# A helical minibinder against phosphoribosyl-ATP pyrophosphatase

The target was phosphoribosyl-ATP pyrophosphatase from Methanococcus aeolicus, an enzyme of histidine biosynthesis.

Target sequence: MDILKEEFEIIKQRIKDKPEGSYVAYLTTADKKTPINKICEKVGEEATETILAAKDQDKQELIYESADLIFHILVLLANNGIEYEELMEEFERRRK

The starting design was a minibinder of 82 residues: ERERERERRRDIRQDYKDTMAKIIERASRRMSKEPTAALAAEVDRVLDADADDDEENEDSLLSKHLQAGQIVVQYYMKYSNN

Co-folded model of the target and the binder:
Amino acid sequence: MDILKEEFEIIKQRIKDKPEGSYVAYLTTADKKTPINKICEKVGEEATETILAAKDQDKQELIYESADLIFHILVLLANNGIEYEELMEEFERRRK
Amino acid sequence: ERERERERRRDIRQDYKDTMAKIIERASRRMSKEPTAALAAEVDRVLDADADDDEENEDSLLSKHLQAGQIVVQYYMKYSNN
Repeated sequence: MDILKEEFEIIKQRIKDKPEGSYVAYLTTADKKTPINKICEKVGEEATETILAAKDQDKQELIYESADLIFHILVLLANNGIEYEELMEEFERRRK
Repeated sequence: ERERERERRRDIRQDYKDTMAKIIERASRRMSKEPTAALAAEVDRVLDADADDDEENEDSLLSKHLQAGQIVVQYYMKYSNN
């Protein structure tokens, strides 16, 4: 069971369906900011929080902030039409 | 259009200031009041830079927001009590 793949598929469905109250739908819908800038600002914010958590040597906070960072990167990829398998192919290339 | 765009930029800048205030508040739990105040002032200066400049746009505002995050990291590395 690949939990990140399942998360990615849920993100894709939320971008497609844009259900009321969905945070992913909010991120991927233009308002005063474009979707790409909304998502990129979250990536920057969560990277900052992850760094602070690492400096604190707080394992649970680091796990939490790392998951948030990864989540927003997945939203960014999905919003730009990139499939999960394309990301996995890049990791596979690096194994060689 | 120009005036609507300036209002949009002011709204975005305020959103970034509010976000940075929350991040700084979290950082302040492990930093003294003096470096925390200096950090807040520096972030405000960066976010307010060139506010009346017609060259400012959504992308340059995001760049300032990311720069503000980097400044928080710099202060935390130097001044946090961890």

The site on the target began at a loop formed by Lys32, Lys33 and Thr34 and continued along a helical surface from Asn37 to Asp56, with Glu61 nearby. That surface carried an acidic ridge of Glu41, Glu45 and Glu49, beside the small or nonpolar Cys40, Val43, Gly44, Thr48, Ile51 and Leu52. The binder faced it with its first and third helices.

Every structure and binding outcome described here was predicted by computation rather than measured. Each variant was made from the running best, initially the starting design, and compared with it.

## The target loop and the helix beyond it

The predicted effect of I12Q, E58Y and L62H on binding was detrimental. In the starting binder, Ile12 of the first helix lay against target Lys32 and Lys33. On the third helix, Glu58 hydrogen-bonded to target Thr34 and Asn37, and Leu62 rested on target Asn37 and Glu41. The variant could not be placed reliably on the target, so its contacts were unknown. Losing nonpolar packing along with a hydrogen-bonding carboxylate may have loosened this end of the interface. The starting design was kept.

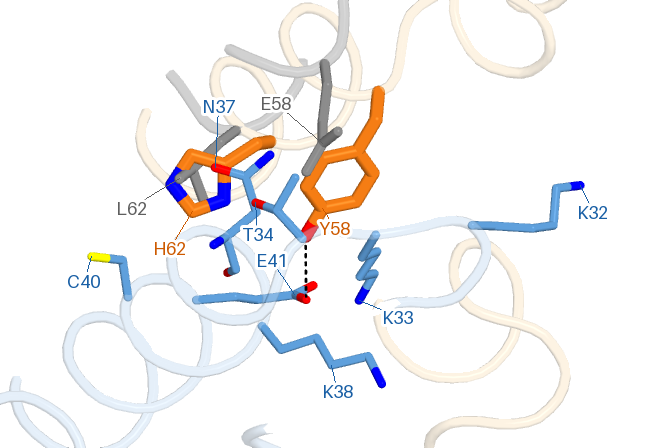
E58Y and L62H near target Lys33, Thr34, Asn37 and Glu41, with old side chains in gray, new ones in orange and target residues in blue. Throughout, dashed lines are the polar contacts of just the one model drawn; the description keeps to bonds found in a majority of the models.

For the H65F, L66Y and G69N variant, predicted affinity relative to the running best rose sharply. All three replacements lay on the third helix. Leu66 had only grazed target Cys40 and Gly44, whereas Tyr66 packed against them and hydrogen-bonded to their backbone. Glycine leaves the main chain accessible, which probably suited a long ring tipped with a hydroxyl. Asn69 added packing and a hydrogen bond to target Thr48, which Gly69 had hardly reached.

Phe65 gave up the histidine's hydrogen bond to target Glu45 and leaned on target Glu41, while binder Tyr16 lost its hydrogen bond to that same Glu41. The gain belonged to the three replacements together, and this variant became the running best.

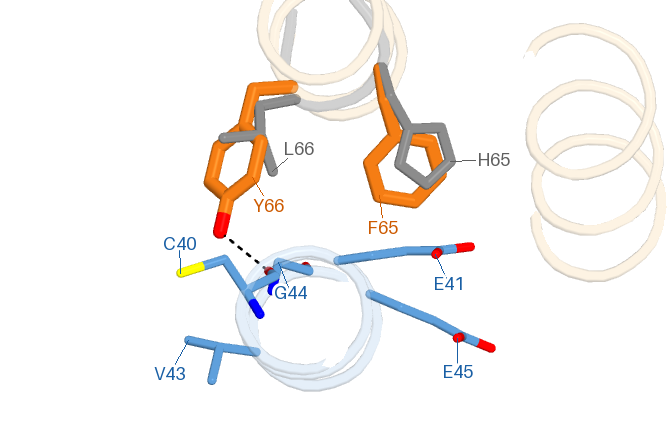
L66Y and H65F beside target Cys40, Glu41, Gly44 and Glu45.

## The rim and the outer surface

When D11Q and E34A were applied to the binder, modelled binding went down steeply. Gln11, on the first helix, packed against target Lys32, which Asp11 had only brushed. Position 34, on the second helix, had no stable target contact in either form. Elsewhere, binder Arg30 gained a salt bridge to target Asp58, and binder Tyr66 lost its hydrogen bond to target Gly44. These distant changes suggested a shift in how the binder sat.

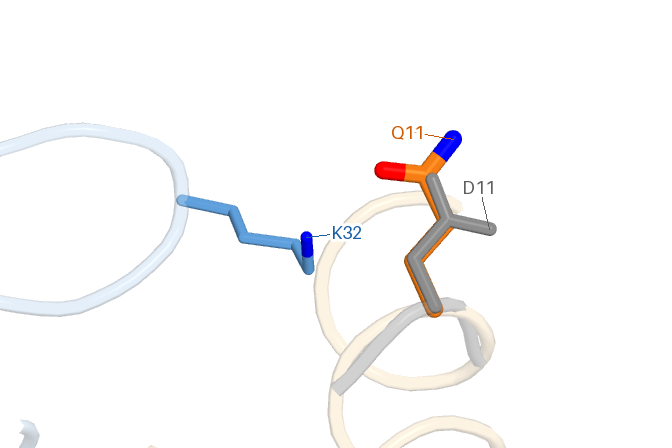
D11Q beside target Lys32.

According to the structural model, D18N, N57T and Q67L left binding essentially unaffected. The positions lay in the binder's first helix, a loop and the third helix, respectively. None held a lasting contact with the target before or after, which was consistent with the outcome. The running best stayed as it was.

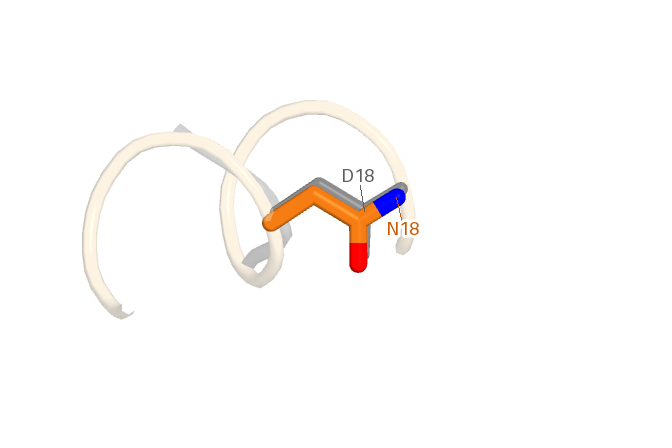
D18N, with no target residue near enough to be drawn.

The computed effect of E34A with Q67L was strongly detrimental. Neither original residue had steadily touched the target, and the variant gave no trustworthy complex, so contacts did not explain the loss. Q67L had been tolerated in other company, whereas E34A had now appeared in two large declines. Binder Glu34 may have mattered indirectly, through fold or charge balance, although it was never replaced alone.

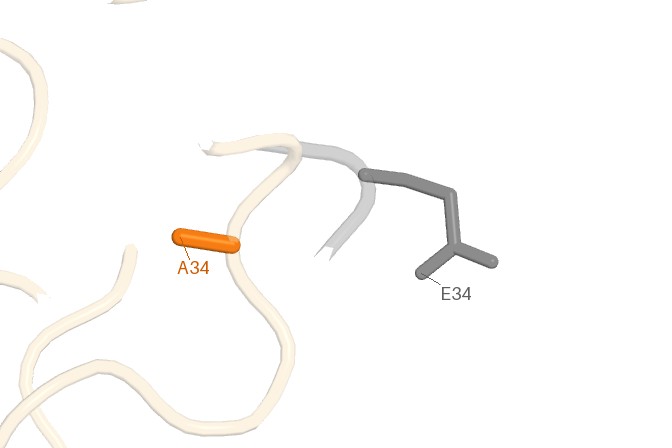
E34A, with the variant laid onto the earlier design's pose and no target residue close enough to draw.

## The acidic ridge and its surroundings

For the Y16K, L62T and F65R variant, expected affinity fell far below that of the running best. Binder Tyr16, Leu62 and Phe65 had all packed around target Glu41. Lysine and arginine might seem natural partners for a glutamate, yet no dependable binding arrangement emerged. A glutamate also has a nonpolar stem, and covering it with bulky side chains may have been worth more here than opposing its charge.

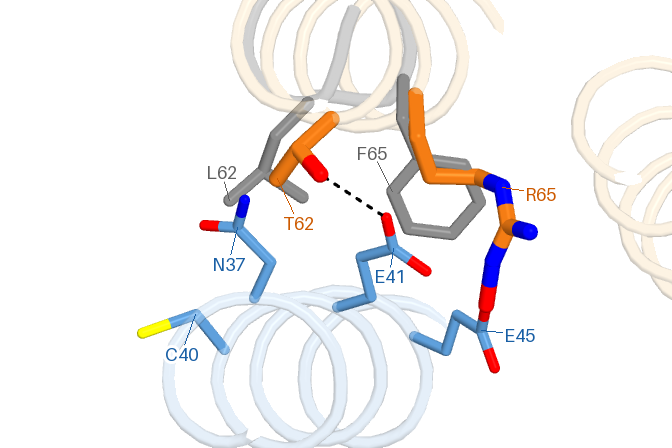
L62T and F65R near target Asn37, Cys40, Glu41 and Glu45.

With R8Y, I23P and E58Q applied, predicted binding went down greatly. Binder Arg8 had rested on target Lys32, binder Ile23 on target Glu45, and binder Glu58 had hydrogen-bonded to target Thr34 and Asn37. The variant's placement was too uncertain to read new contacts. Proline lacks a backbone amide hydrogen and could have disrupted the first helix, though its effect could not be separated from the others.

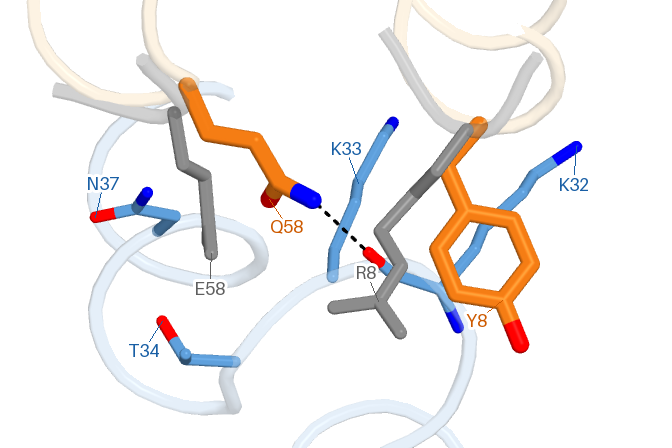
E58Q and R8Y near target Lys32, Lys33, Thr34 and Asn37.

In the structural model, R26L and N82Y decreased binding substantially. Arg26, on the first helix, had formed a salt bridge with target Glu49 and also lain against target Leu52. Leu26 kept only the packing on Glu49. At the binder's C terminus, Asn82 had hydrogen-bonded to the backbone of target Lys55, while Tyr82 made just glancing contact there. The lost polar interactions plausibly accounted for the decline.

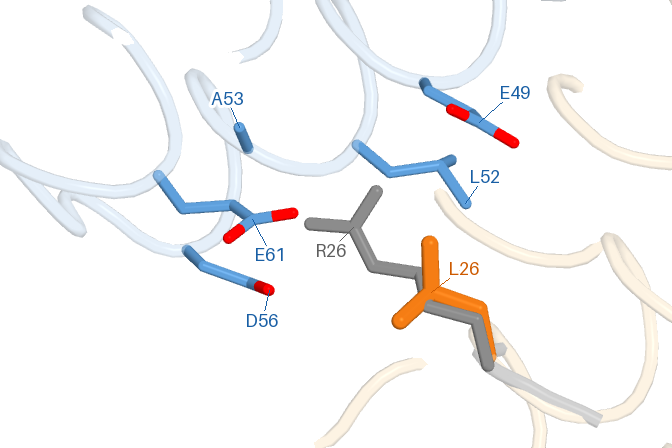
R26L near target Glu49, Leu52, Asp56 and Glu61.

The predicted effect of D18N and E25K on binding was favorable. Neither first-helix position steadily contacted the target before or after, so direct contacts offered no explanation. Removing two acidic side chains and adding a basic one may have eased long-range repulsion from the acidic ridge. D18N had earlier been part of a neutral variant, which pointed toward E25K without isolating it. Both replacements were carried into the new running best.

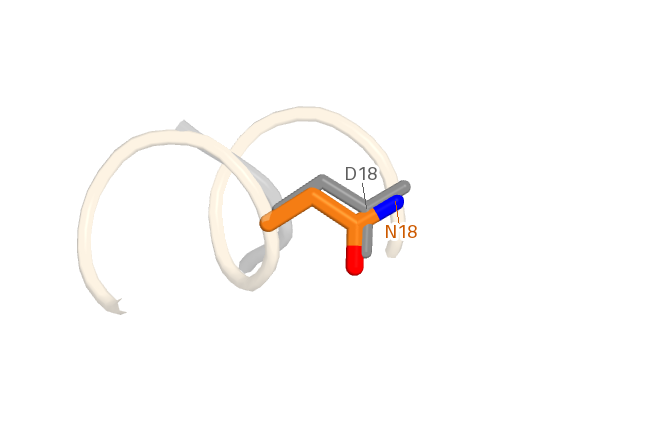
D18N, with no target residue within drawing range.

For the D15Q, I23N and E58S variant, modelled affinity fell sharply. Binder Asp15 had formed salt bridges with target Lys32 and Lys33, which a neutral glutamine cannot make. Serine was probably too short to reproduce the hydrogen bonds of binder Glu58, and asparagine offered less nonpolar surface than binder Ile23 had presented to target Glu45. Without a reliable structure of the complex, these explanations remained tentative.

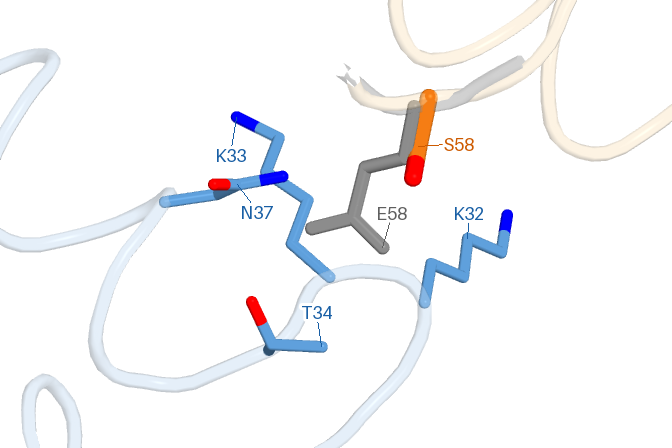
E58S near target Lys32, Lys33, Thr34 and Asn37.

When Y16K, R26Y and L62R were introduced, computed binding dropped a long way. The replacements removed binder Tyr16 and Leu62 from around target Glu41, along with the arginine that bridged to target Glu49 and Glu61. No clear bound position was found. As before, placing positive charges at positions facing Glu41 apparently failed to make up for what was removed.

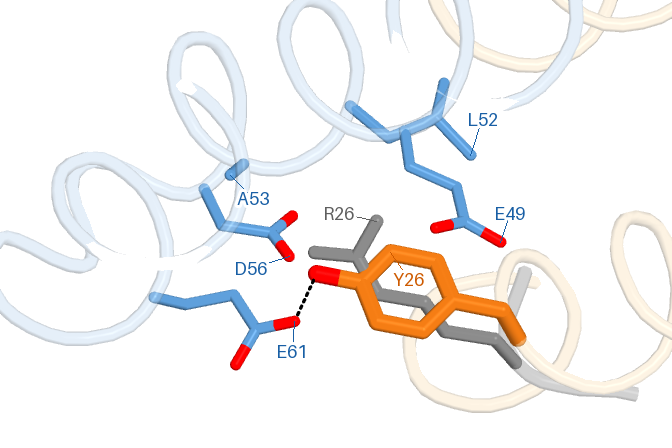
R26Y near target Glu49, Leu52, Asp56 and Glu61.

## The middle of the target helix and its two ends

According to the model, Y66F and N82I decreased binding to the target. Phe66 still lay against target Cys40 and Gly44 but had no hydroxyl to bond with their backbone, and binder Asn69 lost its packing on target Thr48. Ile82 settled against target Lys55, which Asn82 only skimmed in the running best. The result suggested that the tyrosine hydroxyl contributed something beyond the ring.

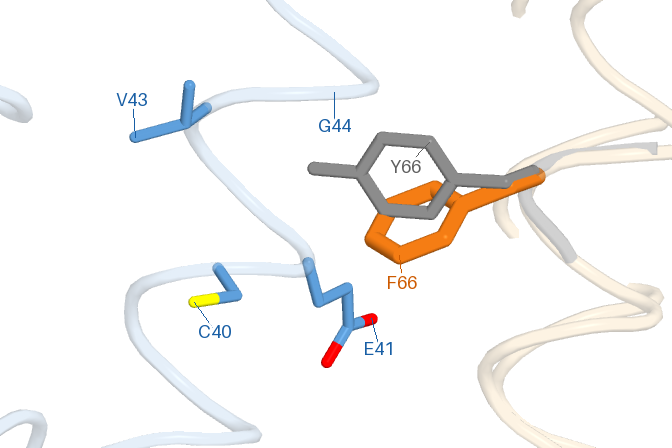
Y66F beside target Cys40, Glu41, Val43 and Gly44.

The expected effect of I23Q and D59K was severely detrimental. Gln23 touched target Thr48, whereas Ile23 had touched target Glu45. On the third helix, Asp59 had hydrogen-bonded to target Asn37, but Lys59 found no steady partner. Binder Tyr66 also lost its bond to target Gly44, and binder Asn69 its packing on Thr48, so the disturbance appeared to reach the center of the interface.

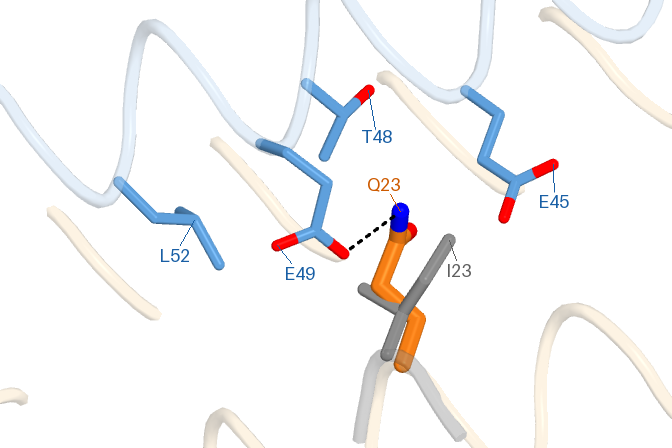
I23Q near target Glu45, Thr48, Glu49 and Leu52.

For the R26Y and L62F variant, predicted affinity fell steeply. Tyr26 rested on target Leu52 and gave up the arginine's salt bridges. Phe62 kept contact with target Glu41 but exchanged target Asn37 for Cys40, while binder Tyr66 lost its packing and hydrogen bond at Cys40. The larger ring may have crowded the tyrosine out. New polar contacts from binder Arg8, Thr19 and Arg29 to target Lys32, Glu41 and Asp56, respectively, did not appear to compensate.

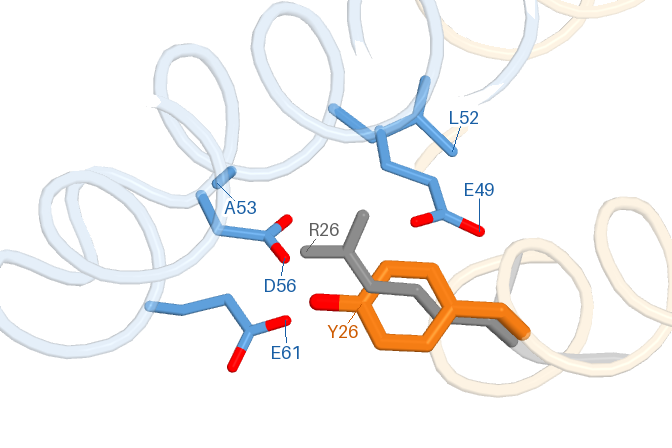
R26Y with target Glu49, Leu52, Ala53, Asp56 and Glu61.

Once Y66L and N82Q were applied, modelled binding went down. Returning position 66 to leucine replaced the tyrosine's packing and backbone hydrogen bonds with a faint touch on target Gly44. Gln82 lost the already marginal contact of Asn82. Like the phenylalanine result, this supported a preference for tyrosine at 66, although both variants also changed position 82.

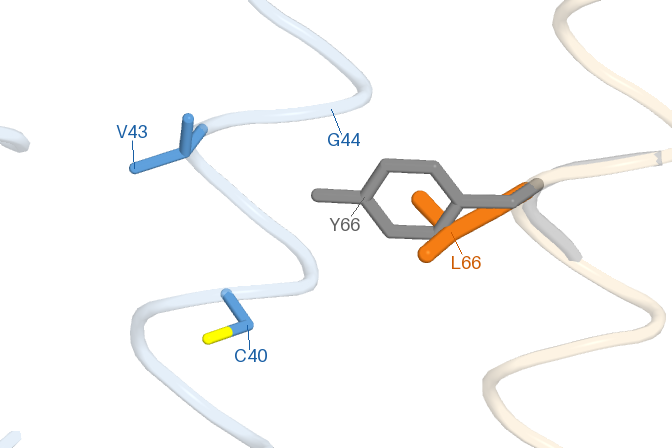
Y66L beside target Cys40, Val43 and Gly44.

The structural model indicated that I12E and F65Y greatly decreased binding. Tyr65 kept the packing on target Glu41 and added hydrogen bonds to the backbone of target Glu41 and Glu45. Binder Thr19 and Asn82 gained contacts too. At the target loop, however, Lys32 lost its packing with binder positions 8 and 12, and binder Glu58 lost contact with Lys33 and its bond to the Thr34 backbone. A looser hold on the loop may have outweighed the additions.

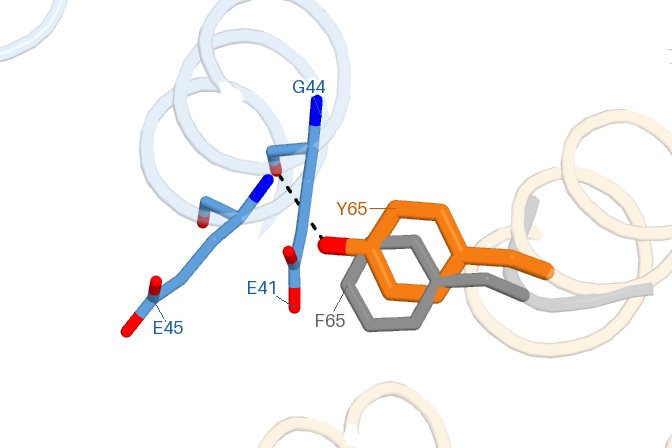
F65Y beside target Glu41, Gly44 and Glu45.

The computed effect of E58K and M77H on binding was highly detrimental. His77, late in the third helix, hydrogen-bonded to target Lys55, where Met77 had packed. Lys58 scarcely reached target Thr34 and Asn37, and the glutamate's hydrogen bonds disappeared. Binder Ile12 also came away from target Lys32, and binder Tyr66 lost its bond to target Gly44. A charged lysine side chain cannot accept hydrogen bonds and was probably ill suited to a loop bearing lysines of its own.

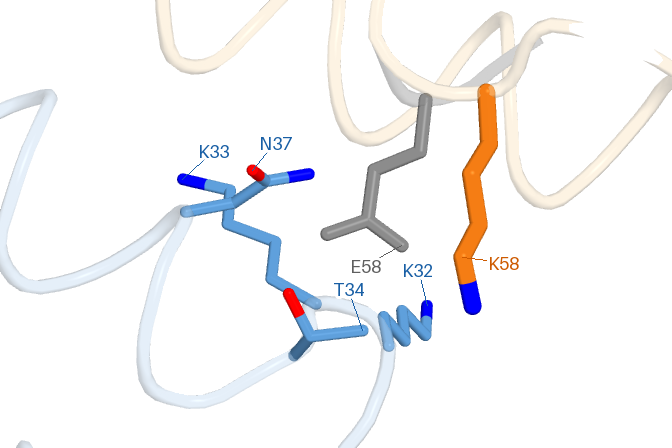
E58K near target Lys32, Lys33, Thr34 and Asn37.

## The whole interface

The best design overall carried D18N, E25K, H65F, L66Y and G69N. It was predicted to bind far better than the starting design, and its interface was modelled with confidence.

Final sequence: ERERERERRRDIRQDYKNTMAKIIKRASRRMSKEPTAALAAEVDRVLDADADDDEENEDSLLSKFYQANQIVVQYYMKYSNN

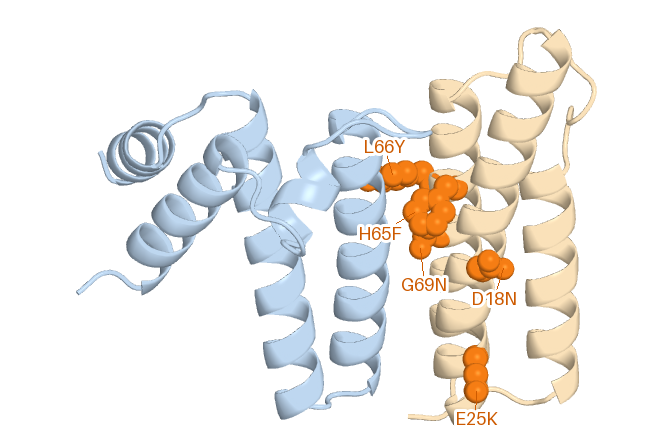
The whole final complex, with the target in pale blue, the binder in pale orange and side chains that differ from the start as orange spheres.

At the center of the site, the predictions favored binder Tyr66 reaching the backbone of target Cys40 and Gly44, together with binder Asn69 bonding to target Thr48. Around target Glu41 they favored uncharged packing from binder Tyr16, Leu62 and Phe65. At the target loop and Asn37, the preferred binder combined a nonpolar Ile12 with acidic Asp15, Glu58 and Asp59.

Farther along the acidic surface, the favored design used binder Ile23 for packing and basic Lys22, Arg26 and Arg30 for salt bridges to target Glu45, Glu49 and Asp56, respectively. Reduced negative charge at binder positions 18 and 25 also seemed helpful. Binder Val73, Tyr76 and Met77 covered target Ile51, Leu52 and Lys55, although that patch was little tested.

The predictions disfavored variants that removed the carboxylate at binder position 58 or 59, the arginine at 26 or the tyrosine at 66, put polar residues or proline at 23, or replaced Leu62 or Glu34. Because replacements always came in groups, these single-position preferences remained inferences. Overall, the predictions favored adding contacts at the center while preserving the hold on the loop and the salt bridges along the ridge.